# Designing a minibinder against a DUF222 domain-containing protein

The target is a DUF222 domain-containing protein from Chloroflexota.

Target sequence: MIDADLRADLAARLEVARRALLGAMEGLTERDFATDLGEGETVVRLLANLAAAEHQAVGEAGGTSSQRGPAEKPLPPQVVHDLAGARYRILRCVDDDDADEAHVRTLVAEVERLEAAAVERIRDRPPAPPPPPSIPVIGR

Starting binder sequence: SLKEEVEEARIEVEEAEYNFELVKTGSVPSSLSDKQLKEYVKILEKEYPKMVKKLKKLEKRYEKEEEGGDEEE

The two are predicted to dock like this:
Amino acid sequence: MIDADLRADLAARLEVARRALLGAMEGLTERDFATDLGEGETVVRLLANLAAAEHQAVGEAGGTSSQRGPAEKPLPPQVVHDLAGARYRILRCVDDDDADEAHVRTLVAEVERLEAAAVERIRDRPPAPPPPPSIPVIGR
Amino acid sequence: SLKEEVEEARIEVEEAEYNFELVKTGSVPSSLSDKQLKEYVKILEKEYPKMVKKLKKLEKRYEKEEEGGDEEE
């Protein structure tokens, strides 16, 4: 059973985590979203994988998780949509009067960890390579 | 189970309504360009009626099975 004070605390922690994530996403260009963070995982792919991981965490906490895996070809609007959906399901668990307190505490802690890790990877991303020189080749 | 399918479909509708609220309150990340934001809204507008239609079909089927299976009147 989750009392009202705990519920308010968990919701505030989730808000802080999501504001940090949204702040890290603020100002990202299309090139930034396509930036490779290693082994072909772009920023947009990282965020799609984050949404899927949050759905998995909801399921592990006894909530109703989406059965969909991460998007095959993620685009930034789709990823924003998926992140908002995952957040809704997390909040549903926090607001559930019948939820197991330990499971919900674990869910919120896992979500905080996942979102903080994503923030760090976005902030530490490699700089974009310089554009190639623009040298016209005429008659060659 | 049908009961679980109804519950999942209901949550998907609730999720979409939450997303509409985020758009209305301006809680969508400002990093989206105007074009990307329009595409986000288009996704919501296209999928929401499909989700509602799916939920209504499942609810009607669930109610029919519950009435036909359990009660005599």

All structures and binding outcomes here come from computation rather than measurement.

1. What does swapping S to A at position 30, in the binder's loop, do? Result: the swap is predicted to be neutral. Serine hydrogen bonds to target E26, while alanine, with no hydroxyl, only grazes it. That bond appears dispensable, and the starting design remains the best design so far.

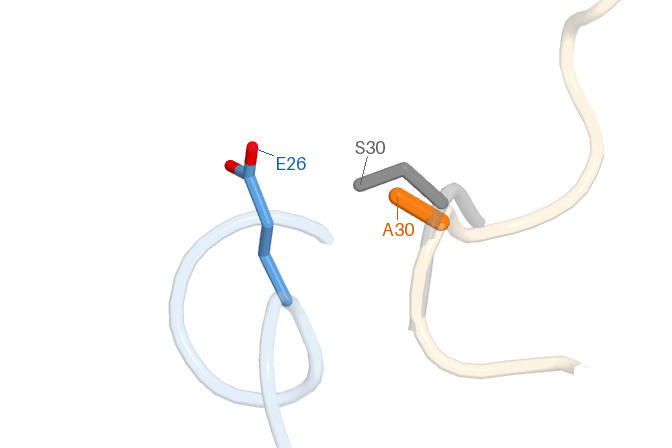
S to A at position 30 beside target E26, with the old side chain gray, the new one orange and the target blue. These views use one predicted model apiece and draw its polar contacts as dashes; a bond that most other predictions lack is treated as absent in the text.

2. How does E to L at position 8, in the binder's first helix, fare? Result: the prediction is neutral. Leucine trades a salt bridge with target R89 for contact with target T64, and binder S30 loses its hydrogen bond. The gain may offset the losses, or none may matter much.

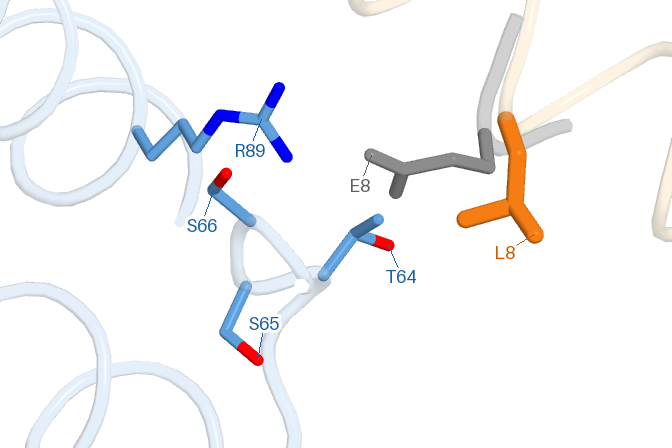
E to L at position 8, with target T64, S65, S66 and R89.

3. What about E to L at position 14, further along that helix? Result: this is predicted to be deleterious. Glutamate rests against target Y88, hydrogen bonds to it and forms a salt bridge with target R92. The leucine candidate cannot be placed reliably on the target, plausibly because a hydrocarbon side chain supplies neither polar interaction.

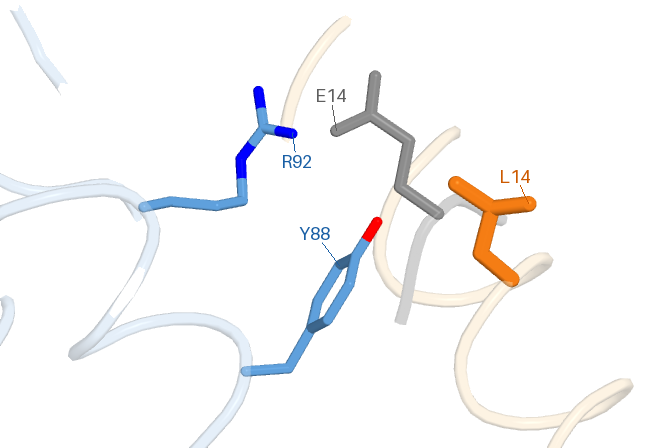
E to L at position 14, with target Y88 and R92.

4. Does E to Q at position 7, in the first helix, matter? Result: it is predicted to be neutral. Uncharged glutamine gives up a salt bridge with target R92 and just brushes target T64, while binder L22 loses contact with target A84. This bridge seems optional.

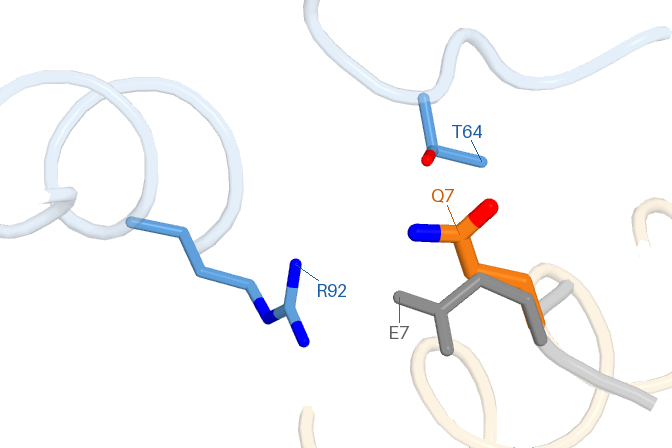
E to Q at position 7, with target T64 and R92.

5. What happens with E to Y at position 15, in the first helix? Result: a deleterious effect is predicted. Glutamate lies against target G85 and pairs with target R89, whereas tyrosine leaves the binding arrangement uncertain. Lost charge, added bulk or both could be responsible.

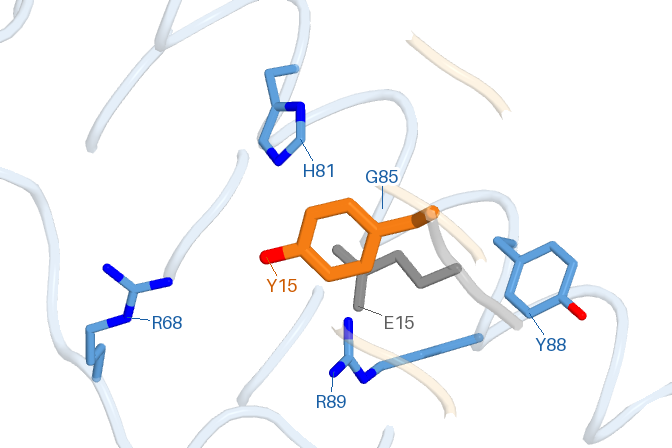
E to Y at position 15, with target R68, H81, G85, Y88 and R89.

6. How about E to I at position 7? Result: the swap is predicted to be neutral. Isoleucine loses the bridge to target R92 and only skims target T64. Binder N19, L22 and S30 also lose interactions, without evident cost. As with glutamine, the charge here looks expendable.

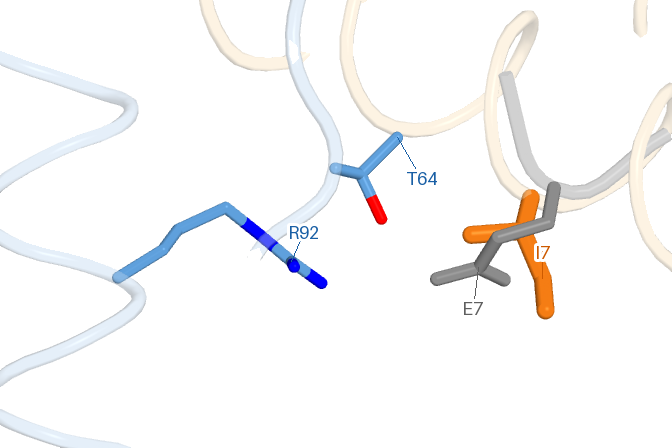
E to I at position 7, with target T64 and R92.

7. What comes of N to T at position 19, in the first helix? Result: the predicted effect is neutral. Like asparagine, threonine hydrogen bonds to target H81. It also nestles against that residue, and binder V28 meets target V80, but these additions bring no clear advantage.

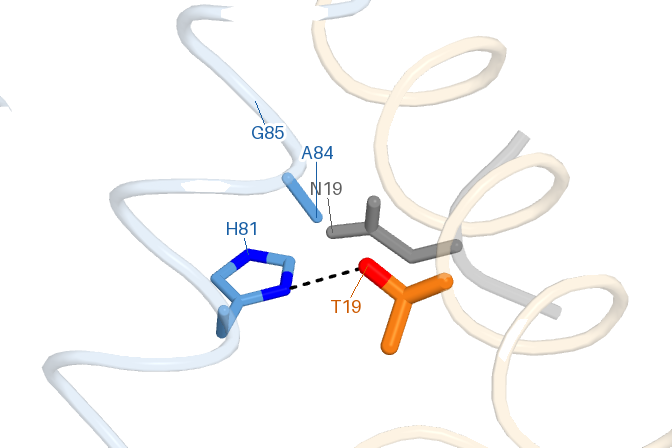
N to T at position 19, with target H81, A84 and G85.

8. What does E to T at position 8 do? Result: it is predicted to be neutral. The bridge to target R89 disappears, and threonine makes no lasting contact in its place. Together with the leucine candidate, this suggests that position 8 contributes little.

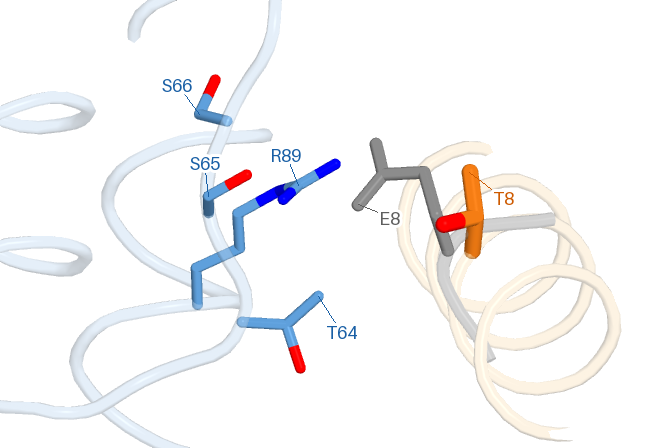
E to T at position 8, with target T64, S65, S66 and R89.

9. How does E to P at position 12, in the first helix, turn out? Result: neutral, by prediction. Both residues make only glancing contact with target R89. Binder E8 loses its salt bridge and binder N19 its hydrogen bond. Proline usually strains a helix, and the contacts do not explain why it is tolerated here.

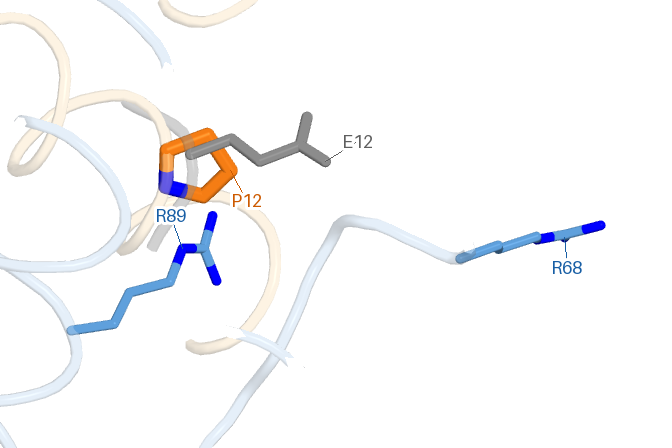
E to P at position 12, with target R68 and R89.

10. What about N to Q at position 19? Result: this swap is predicted to be beneficial, and the candidate replaces the starting design as the best design so far. Asparagine hydrogen bonds to target H81; glutamine bonds to that residue's backbone and fits against both it and target A84. Binder E15 gains contact with target Y88, and binder I43 with target P77 and H81, although binder L22 leaves target A84. Glutamine's reach may allow a fit that the shorter asparagine and threonine miss.

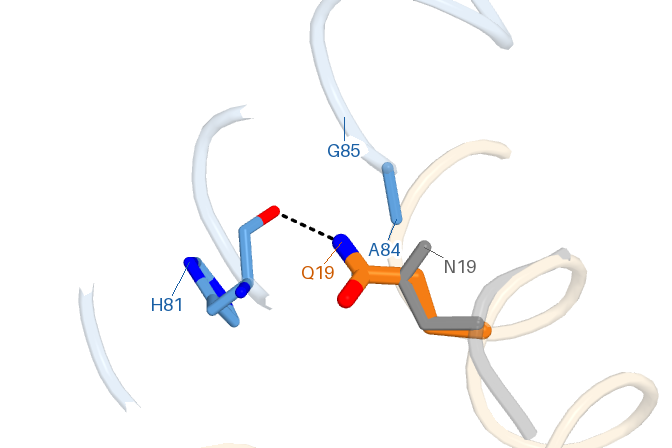
N to Q at position 19, with target H81, A84 and G85.

11. What follows from E to W at position 15? Result: the swap is predicted to be strongly deleterious. Glutamate now sits against target G85 and Y88 while bridging to target R89. With tryptophan, no dependable model of the complex emerges. Both aromatic candidates point to a site suited to a slimmer, negatively charged side chain.

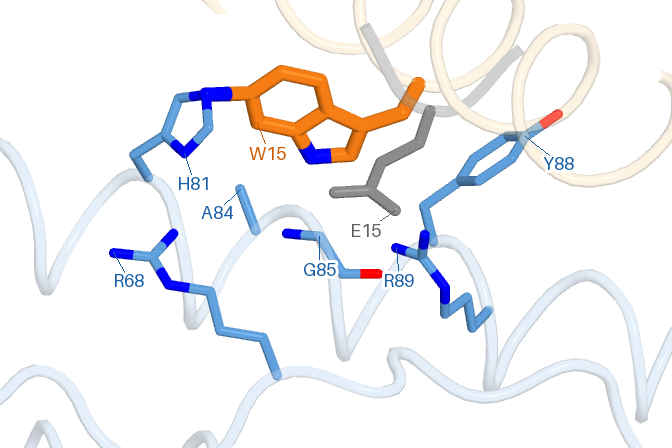
E to W at position 15, with target R68, H81, A84, G85, Y88 and R89.

12. Does K to E at position 50, in the binder's second helix, matter? Result: it is predicted to be beneficial, and E50 joins Q19 in the best design so far. Neither lysine nor glutamate consistently touches the target, although binder E47 gains contact with target H81. A more negative binder may suit this arginine-rich surface, but no direct contact at position 50 explains the gain.

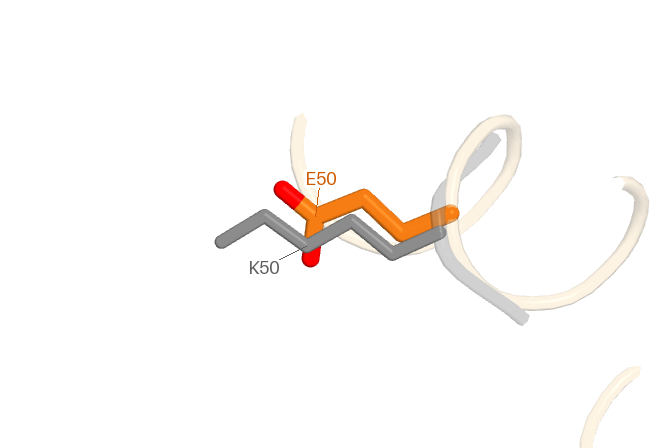
K to E at position 50, with no target residue near enough to draw.

13. How does Q to G at position 36, in the second helix, fare? Result: the prediction is deleterious. Glutamine leans on target P77, which glycine hardly reaches, and binder E47 loses contact with target H81. Removing the side chain probably costs useful packing, and glycine may also loosen the helix.

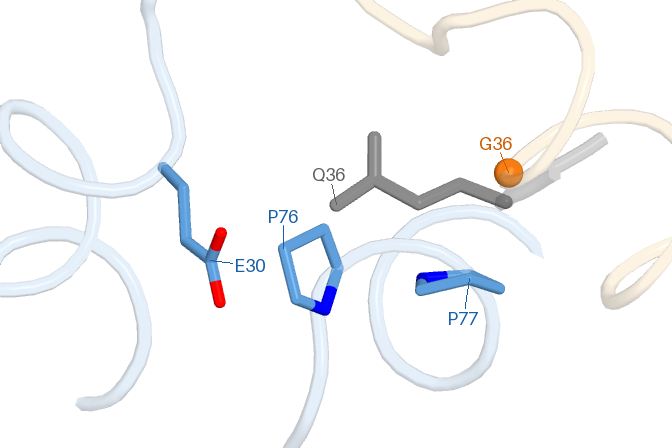
Q to G at position 36, with target E30, P76 and P77.

14. What happens with E to D at position 12? Result: a beneficial effect is predicted, and D12 is carried forward with Q19 and E50. Where glutamate only brushes target R89, aspartate forms a salt bridge. Binder L44 gains contact with target H81, while binder I11 loses contact with target R89. The charge is unchanged, so the shorter side chain likely positions it better.

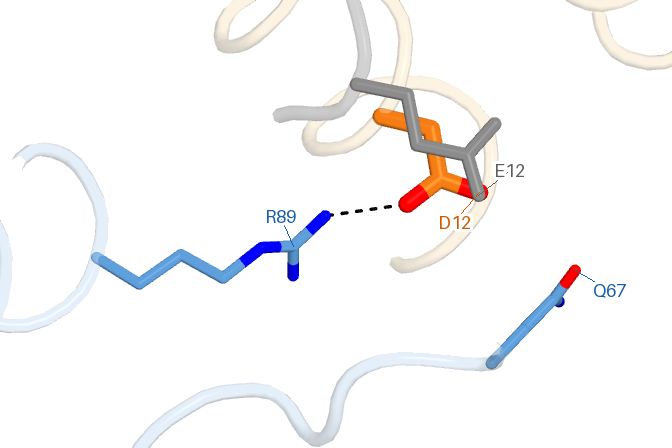
E to D at position 12, with target Q67 and R89.

15. What does Q to K at position 36 do? Result: it is predicted to be deleterious. Lysine keeps the contact with target P77 and adds a salt bridge to target E30. Elsewhere, binder E8 parts from target T64 and binder E15 loses a bridge to target R68. The new pairing may shift the binder unfavorably, though the contacts leave the cause unsettled.

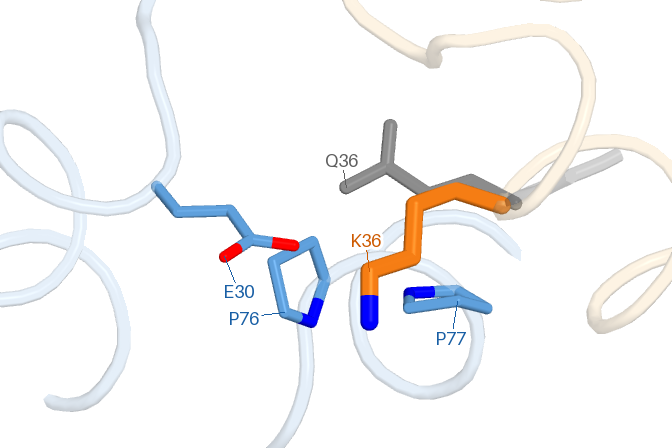
Q to K at position 36, with target E30, P76 and P77.

16. How about E to R at position 21, in the first helix? Result: the swap is predicted to be neutral and is not kept. Neither side chain holds a contact with the target. Binder E15 again loses its bridge to target R68, suggesting that this loss alone costs little.

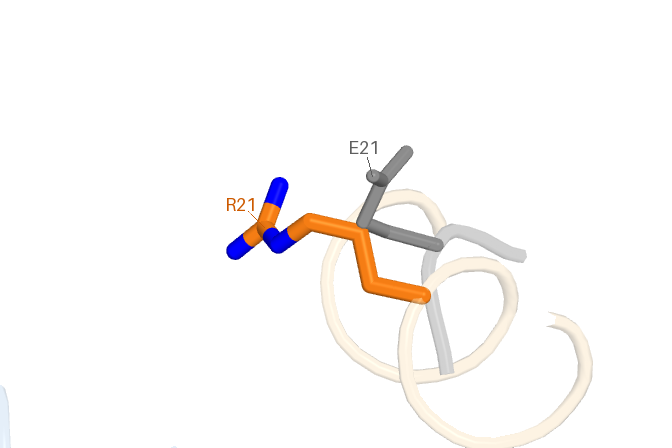
E to R at position 21, with no target residue near enough to draw.

The best design overall combines N to Q at position 19, K to E at position 50 and E to D at position 12. It is predicted to be far better than the starting design, and its interface is modelled with confidence.

Final binder sequence: SLKEEVEEARIDVEEAEYQFELVKTGSVPSSLSDKQLKEYVKILEKEYPEMVKKLKKLEKRYEKEEEGGDEEE

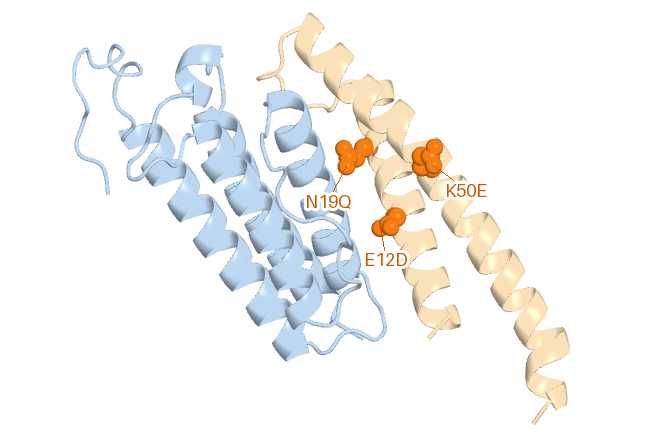
The final complex, with the target pale blue, the binder pale orange and the swapped side chains D12, Q19 and E50 as orange spheres.

The predictions favor a first helix that presents well-placed acids to the target's arginines. Binder D12 pairs with target R89, binder E14 with target R92, and binder E15 with target R68 and R89. Both glutamates also lie against target Y88. The acids at binder positions 7 and 8 appear individually replaceable.

Around target H81, the favored design has a long polar side chain, glutamine, at position 19, joined by binder Y40, I43, L44 and E47. Glutamine is also preferred at position 36, against target P77, and glutamate over lysine at position 50, away from direct contact. Binder I11, Y18, P29 and L32 add nonpolar and aromatic packing, though no candidate tests them.

The predictions argue against leucine at position 14, large aromatics at 15, and glycine or lysine at 36. They favor keeping charge and shape matched together, since an added salt bridge does not always improve a candidate.